Student: The target is an IS200/IS605 family transposase from bacteria, possibly just one domain of it. Target sequence: MREPYTQLYVHLVWATWDRLPLITPKLEPRIYAAIAEKCREHKCLPIAIGGTEDHTHLLTRFHTTTAIATLVKEVKGSSSHLVTHAIMPGAFFKWQGAYGAFTIRKSEVPTVKAYIENQKQHHAENRLFPELEEVFVQDEE
The binder is a nanobody of 115 residues. Starting sequence: QVQLQESGGGLVQAGGSLRLSCAVSGIPVSLLIMYWYRQAPGKQRELVAIIVKDGRTKYADSAKGRFTISRDNTKNTVYLQMDNLKPEDTAVYYCNAVYEESQYWGQGTQVTVSS

Predicted structure:
Amino acid sequence: MREPYTQLYVHLVWATWDRLPLITPKLEPRIYAAIAEKCREHKCLPIAIGGTEDHTHLLTRFHTTTAIATLVKEVKGSSSHLVTHAIMPGAFFKWQGAYGAFTIRKSEVPTVKAYIENQKQHHAENRLFPELEEVFVQDEE
Amino acid sequence: QVQLQESGGGLVQAGGSLRLSCAVSGIPVSLLIMYWYRQAPGKQRELVAIIVKDGRTKYADSAKGRFTISRDNTKNTVYLQMDNLKPEDTAVYYCNAVYEESQYWGQGTQVTVSS
């Protein structure tokens, strides 16, 4: 079957359970590597991964057959399992159950990539793109 | 070289209180994420409470309102104050410390709550 022409980019953001600072400097590169590998297994191209001790951003190109919710479940599951079963067996590491997902134009990919790759500095200087930091929608009144 | 030693367990009647201590050596407790777990016979180890480096705490549903985790940096010790104890709180209680990608466990202290 012929492959479609697509330019499908999604920015995903999710937090640790209760935003606890569970992502230590030594865990971070291992968590990010697990996320990137899971993206590739689902035919998605990871463009940038970044974050702080309490949340993670992923900018990825999507394949037409991959559901956003499926990819998020798989990257969360794979990375938490790596920590709790291989790196620190039996230790607590848990993601919050929600995420933010935002479509990104191809022309904006370099800007969003730079934002993700400098997350710690952006948060330290309070220079944020507020829409890209939303993980939860609070209970509606 | 990092060592954790629990103490303060024992037998207590339902409705009573105990304070568990986890003495840490080899690293300042302020650098750690500290956990209390418990394991009843025949059951899986379950999380009870967390205190992170900046002092924020979180509790399992079974512990909320009854248990309090705290930390004393000068004594390099973490505590679990357990109030209004119930027979279902009977378990071996373990402290666990995480520093970077390393973790450390104590040997556990038995808590037995009689009805």
Where does the nanobody sit?

Tutor: It sits on target loops W17–K26 and M88–F92, with L27 and I87 from neighbouring helices. Numbering simply runs along each chain. Every structure and every verdict on binding here is computed, not measured.

In the starting model, the binder's Y35 (CDR1) and the framework residue L47 pack on the target's F92, as does I50 (CDR2). Binder K58 (CDR2) pairs with target D18, and R56 (CDR2) hydrogen-bonds to the backbone of R19. In CDR3, E100 and E101 meet K26, while V98 and Q103 lie on M88. So the target offers greasy patches, charged residues and exposed backbone.

Student: The first round combines Y59L+E100D+E101I. Y59 is in CDR2 with no steady contact; E100 binds T24 and K26; E101 packs on K26 and I87 and pairs with target R30. What happens?

Tutor: Predicted affinity increases, and this triple mutant becomes the reference. D100 keeps the contacts with T24 and K26, and its side chain now hydrogen-bonds to T24 as well. I101 gives up the salt bridge to R30 but packs on K26, L27, I87 and M88. An apolar side chain probably suits that greasy patch better than an acid, though the round can't divide the credit. L59 still touches nothing steadily, and R56 loses its bond to R19.

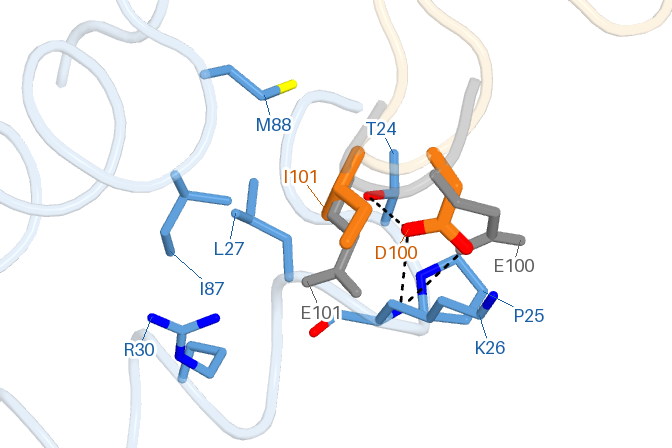
E100D and E101I beside target residues T24, K26, L27, R30, I87 and M88, with the old side chains gray, the new ones orange and the target blue. The close-ups each come from a single predicted structure, whose polar contacts are dashed; the discussion ignores those that don't recur across predictions.

Student: Next is Y35R, in CDR1. Y35 packs on the target's F92. Does arginine do the job?

Tutor: The predicted effect is strongly negative, so the reference stays. The model no longer settles on a reliable complex, which leaves no new contacts to read. What is at stake is the packing on F92: a charged side chain is likely a poor replacement for an aromatic one there.

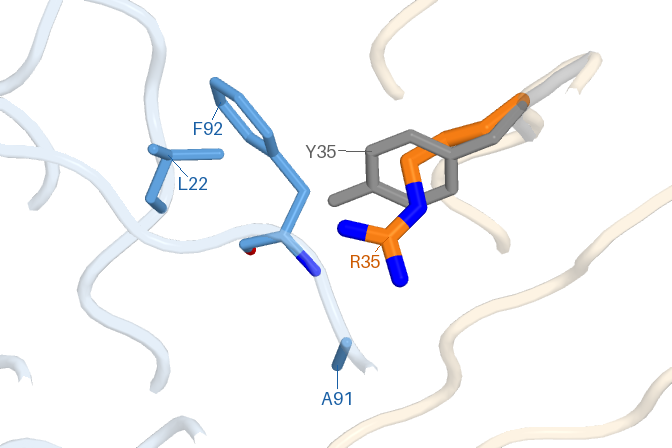
Y35R, laid onto the earlier design's pose, near target residues L22, A91 and F92.

Student: Then I33F+D100N. I33, in CDR1, lightly touches P21 and L22; D100, in CDR3, holds T24 and K26. How does the pair fare?

Tutor: It scores far below the reference and is dropped. Again the predicted complex is too uncertain to interpret. Asparagine is close to aspartate in size but has no negative charge, which may matter beside the target's K26. Phenylalanine is also bulkier than isoleucine, and this round can't say which mutation does the harm.

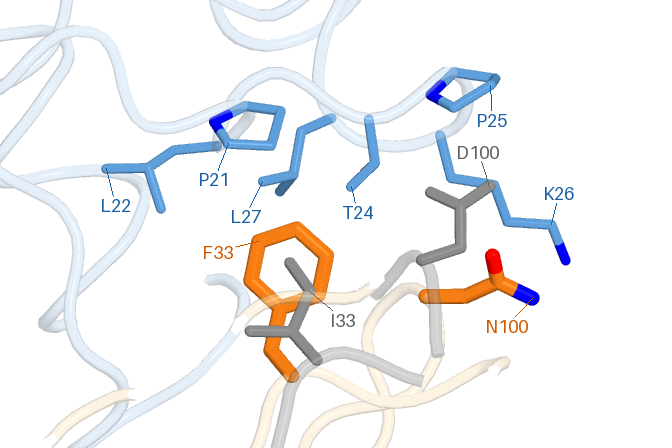
I33F and D100N near target residues P21, L22, T24, P25, K26 and L27.

Student: What about I50M in CDR2? I50 packs on F92.

Tutor: The variant is expected to be a weaker binder, so I50 stays. Yet M50 still packs on F92 and adds L20, and the binder's V52 gains L20 too. The contacts don't explain the loss; a longer contact list is not always a better interface.

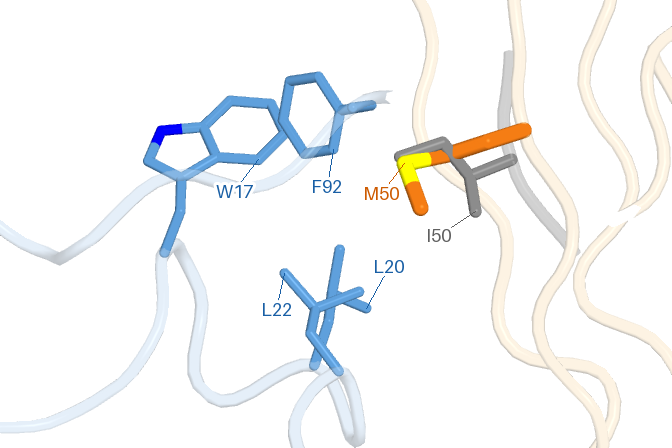
I50M near target residues W17, L20, L22 and F92.

Student: The next round is D100G on its own. That removes the side chain that reaches T24 and K26. Does the backbone hydrogen bond to T24 suffice?

Tutor: Apparently not: predicted affinity decreases sharply, and the reference is unchanged. No dependable pose emerges. Glycine has no side chain to bond with T24 or with K26's backbone, or to pack on either residue. As the only mutation here, it suggests that the side chain at 100 carries real weight.

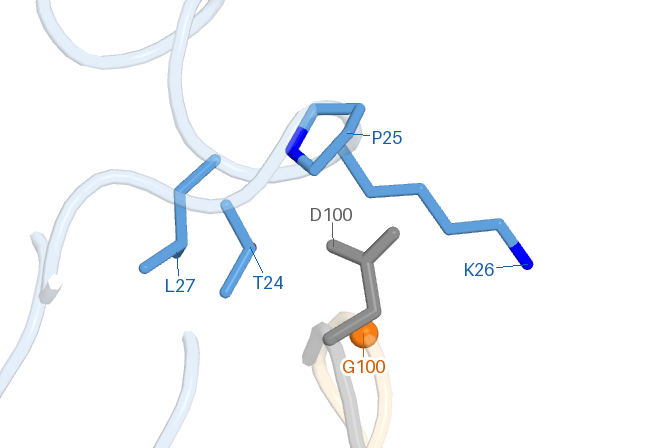
D100G near target residues T24, P25, K26 and L27.

Student: Now Q103G, further along CDR3. Q103 packs on M88, and its side chain hydrogen-bonds to the backbone of P89.

Tutor: This one also scores far below the reference, and Q103 is kept. The placement of the nanobody becomes unreliable. Glycine can supply neither the packing on M88 nor the side-chain bond to P89, so losing them is the likely reason.

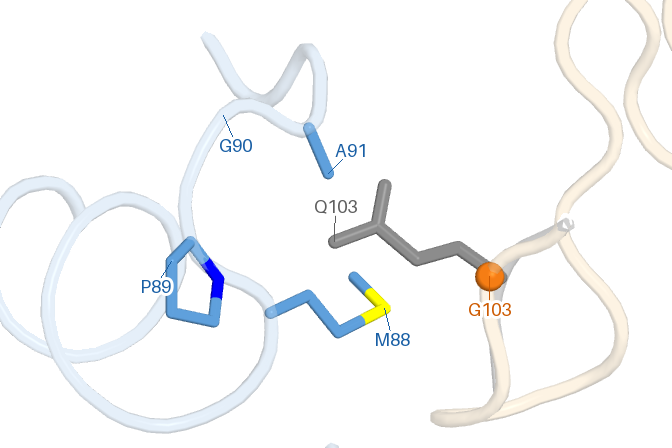
Q103G near target residues M88, P89, G90 and A91.

Student: Next, R56L+I101Y+Q103W. R56 grazes R19 and P21, I101 packs on K26, L27, I87 and M88, and Q103 sits on M88. Do larger CDR3 side chains fill the site better?

Tutor: The prediction says no: the triple mutant is expected to be a much weaker binder, and the reference holds. The model gives no trustworthy interface. Tyrosine and tryptophan are bulky and may not fit where isoleucine and glutamine do, but R56L also removes a positive charge. The three effects can't be separated.

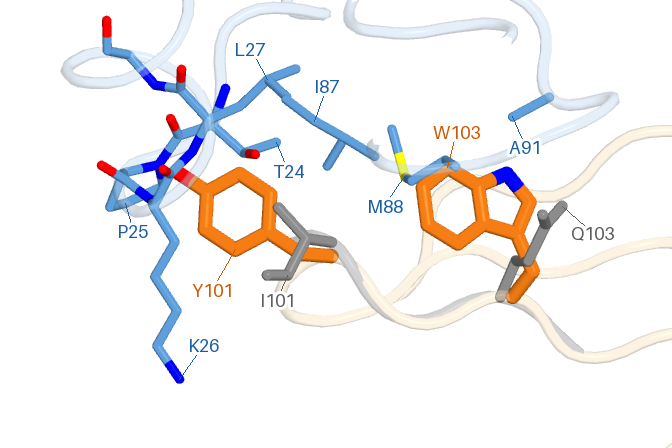
I101Y and Q103W, laid onto the earlier design's pose, near target residues K26, L27, I87, M88 and A91.

Student: I33M+Q103E follows. I33 lightly touches P21 and L22; Q103 is the residue on M88 and P89.

Tutor: The predicted effect is strongly negative, and neither mutation is carried forward. The pose is once more too uncertain to read. Glutamate is about glutamine's size but charged, which is a doubtful match for apolar M88. Methionine at 33 could also contribute.

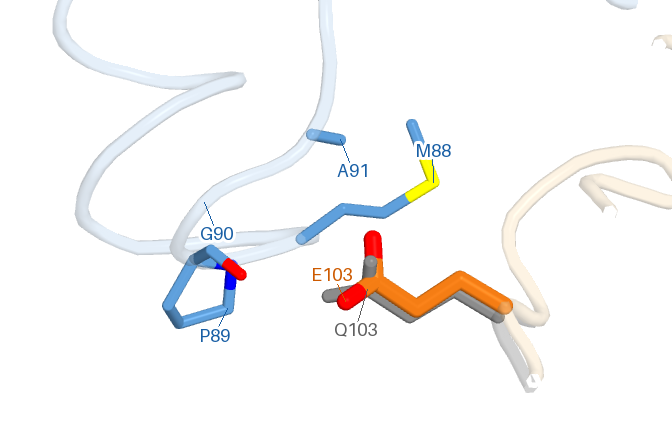
Q103E near target residues M88, P89, G90 and A91.

Student: Then I33P+Y35R+V98T. V98, in CDR3, has only light contact with M88, and Y35R returns in new company.

Tutor: Predicted affinity falls a long way, and the reference stays put. There is no reliable complex to examine. Y35R does comparable damage alone, so it may be enough to account for this result. That leaves I33P and V98T untested in their own right.

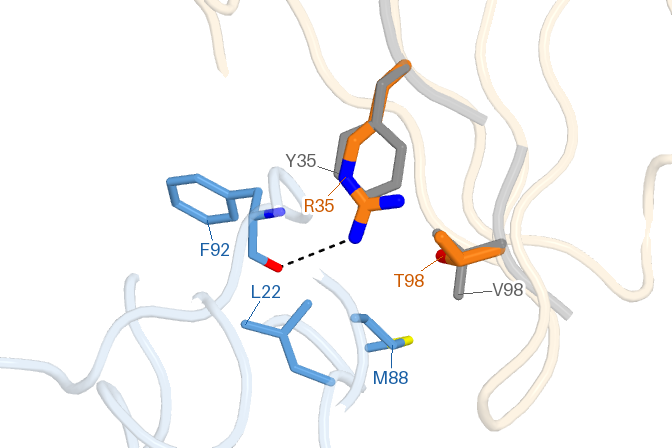
Y35R and V98T near target residues L22, M88 and F92.

Student: The next round is P28A+D100E+I101E. P28, in CDR1, has no steady contact. The other two mutations restore the starting acids in CDR3.

Tutor: The variant scores below the reference, though not drastically, and is set aside. E100 keeps its K26 contacts and the backbone bond to T24, but loses the side-chain bond to T24. E101 regains its salt bridge to R30 and gives up L27, I87 and M88. Trading apolar packing for one charge pair is probably unfavorable here, but the mutations came together. A28 makes no steady contact, and I50 gains L20.

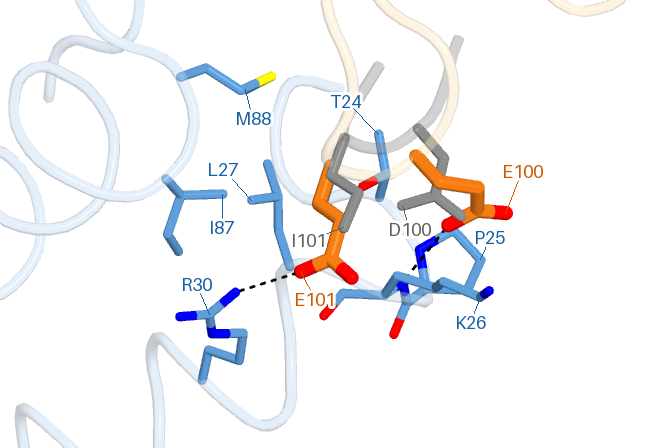
D100E and I101E near target residues T24, K26, L27, R30, I87 and M88.

Student: What do D54S+Q103V do? D54, in CDR2, makes no steady contact, and Q103 still packs on M88 and bonds to P89's backbone.

Tutor: Predicted affinity increases, so both mutations join the reference. V103 loses the bond to P89 but packs on M88 and A91. A small apolar side chain plausibly suits those two residues. S54 touches nothing steadily, yet nearby R56 now hydrogen-bonds to the backbone of D18 and R19. Whether S54 helps that along is unclear.

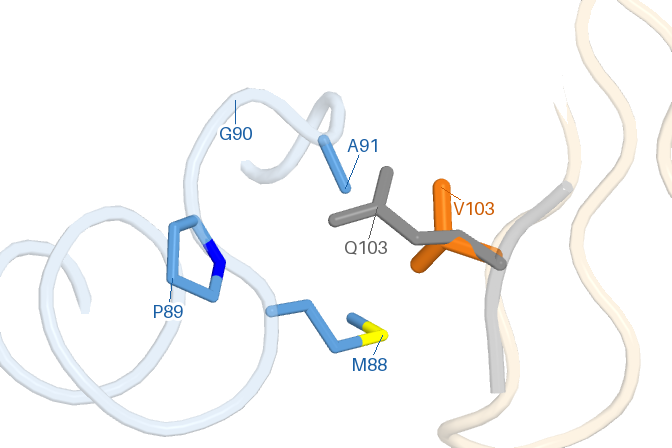
Q103V near target residues M88, P89, G90 and A91.

Student: Against that new reference comes I50Y+D100L. I50 now has light contact with W17, L20 and F92, and D100 still holds T24 and K26.

Tutor: The pair scores far below the reference and is rejected. No firm pose is predicted. Leucine is apolar and can't replace aspartate's side-chain hydrogen bonds, a likely cost given how D100G fares. Tyrosine at 50 is a much larger side chain and may add to the trouble.

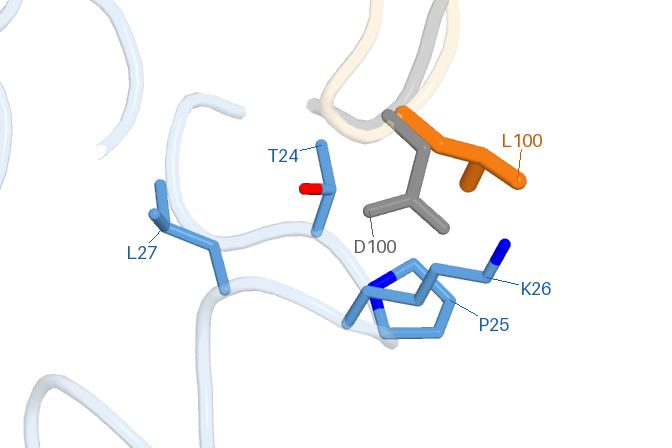
D100L, laid onto the earlier design's pose, near target residues T24, P25, K26 and L27.

Student: R56N+D100Y is next. R56 bonds to the backbone of D18 and R19. Could tyrosine's hydroxyl stand in for the acid at 100?

Tutor: Not by this prediction: the double mutant is expected to be a much weaker binder, and the reference remains. Its interface can't be modelled with confidence. Tyrosine is bulky and lacks aspartate's negative charge, while asparagine is shorter than arginine and uncharged. Either change could hurt.

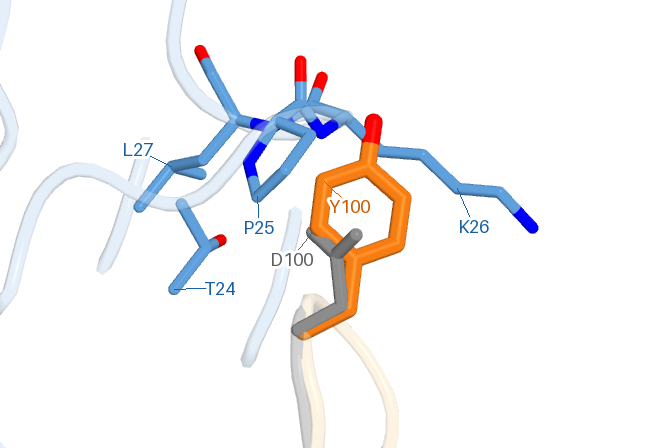
D100Y, laid onto the earlier design's pose, near target residues T24, P25, K26 and L27.

Student: Then I50V alone, a slightly smaller apolar side chain in CDR2.

Tutor: Predicted affinity is essentially unchanged, so the reference keeps I50. V50 packs on L20, binder L47 gains W17, and R56 gains a salt bridge with D18. Those gains bring no clear advantage. Position 50 seems to tolerate this small trim.

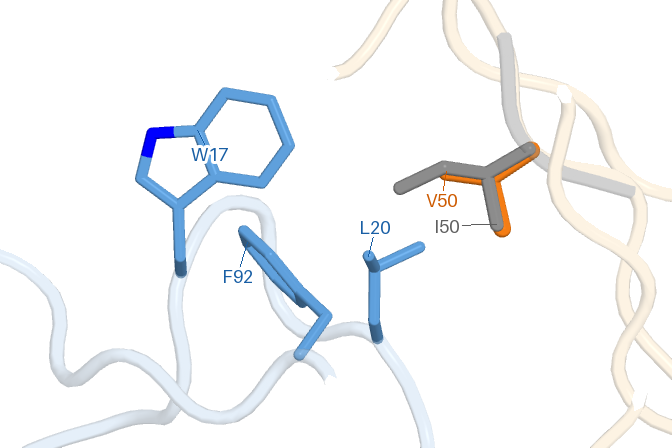
I50V near target residues W17, L20 and F92.

Student: Now V98P+V103I. V98 lightly touches M88, and V103 packs on M88 and A91. Both replacements are apolar.

Tutor: Even so, the predicted effect is strongly negative, and both valines stay. P98 still only grazes M88, while I103 shifts to G90 and A91. The larger change is at D100, which gains a salt bridge with K26 but loses its side-chain bonds to T24 and to K26's backbone. Proline is rigid and may disturb the loop, though V103I can't be cleared.

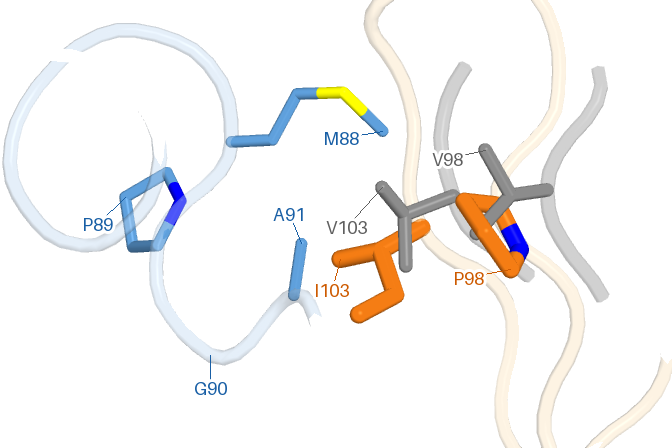
V98P and V103I near target residues M88, P89, G90 and A91.

Student: I33H+D100S follows. Serine is small and polar, and histidine replaces an apolar residue near P21 and L22.

Tutor: Predicted affinity decreases sharply, and the reference is unchanged. The complex is again poorly defined. Serine can hydrogen-bond, but it is shorter than aspartate and uncharged, so polarity alone may not be enough at 100. Histidine's share is unknown.

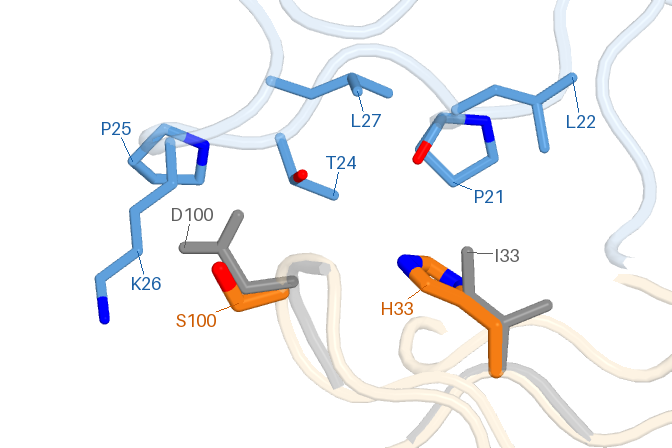
I33H and D100S, laid onto the earlier design's pose, near target residues P21, L22, T24, K26 and L27.

Student: And V98R by itself? That puts a long, positively charged side chain where valine barely reaches M88.

Tutor: The variant scores above the reference and replaces it. R98 hydrogen-bonds to L22's backbone and to T24, and it packs on M88. Its length and polarity likely let it use target groups that valine can't. Elsewhere, Y37 bonds to F92's backbone, R56 pairs with D18, and D100 adds packing on P25.

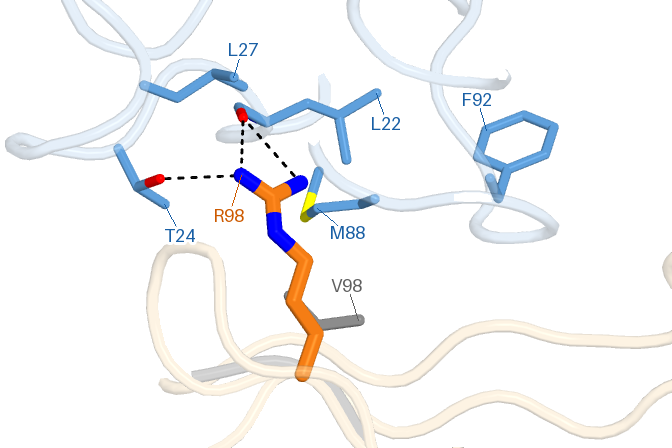
V98R near target residues L22, T24, L27, M88 and F92.

Student: Which design is best overall, then?

Tutor: That one, carrying D54S, Y59L, V98R, E100D, E101I and Q103V. It is predicted to bind far more strongly than the start. Final sequence: QVQLQESGGGLVQAGGSLRLSCAVSGIPVSLLIMYWYRQAPGKQRELVAIIVKSGRTKLADSAKGRFTISRDNTKNTVYLQMDNLKPEDTAVYYCNARYDISVYWGQGTQVTVSS

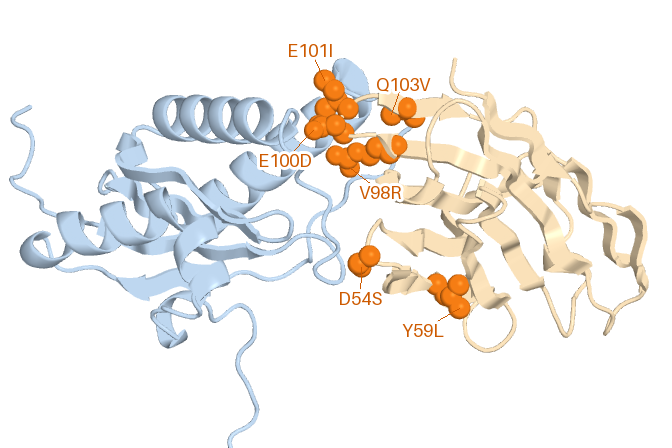
The whole final complex, with the target pale blue, the binder pale orange and the side chains that differ from the start as orange spheres.

Student: What does this target want from a binder?

Tutor: The predictions favor an aspartate at 100, facing T24 and K26. Glycine fails there alone, and asparagine, serine, leucine and tyrosine fail in combinations. Glutamate is workable but appears in the weaker designs.

At 101 they favor an apolar side chain of isoleucine's size against L27, I87 and M88. At 103, small, apolar valine looks good on M88 and A91; glycine is poor, and glutamate, tryptophan and isoleucine appear only in losing combinations. At 98, a long, polar arginine reaches L22 and T24.

Around F92, keep the aromatic Y35 and avoid arginine there. Position 50 accepts isoleucine or valine, while methionine is somewhat worse. Near D18, the positive charges of K58 and R56 look well matched, although K58 is never varied and R56 changes only alongside other residues. I33 is best left alone for now, since its replacements all fail in company and none is tested singly.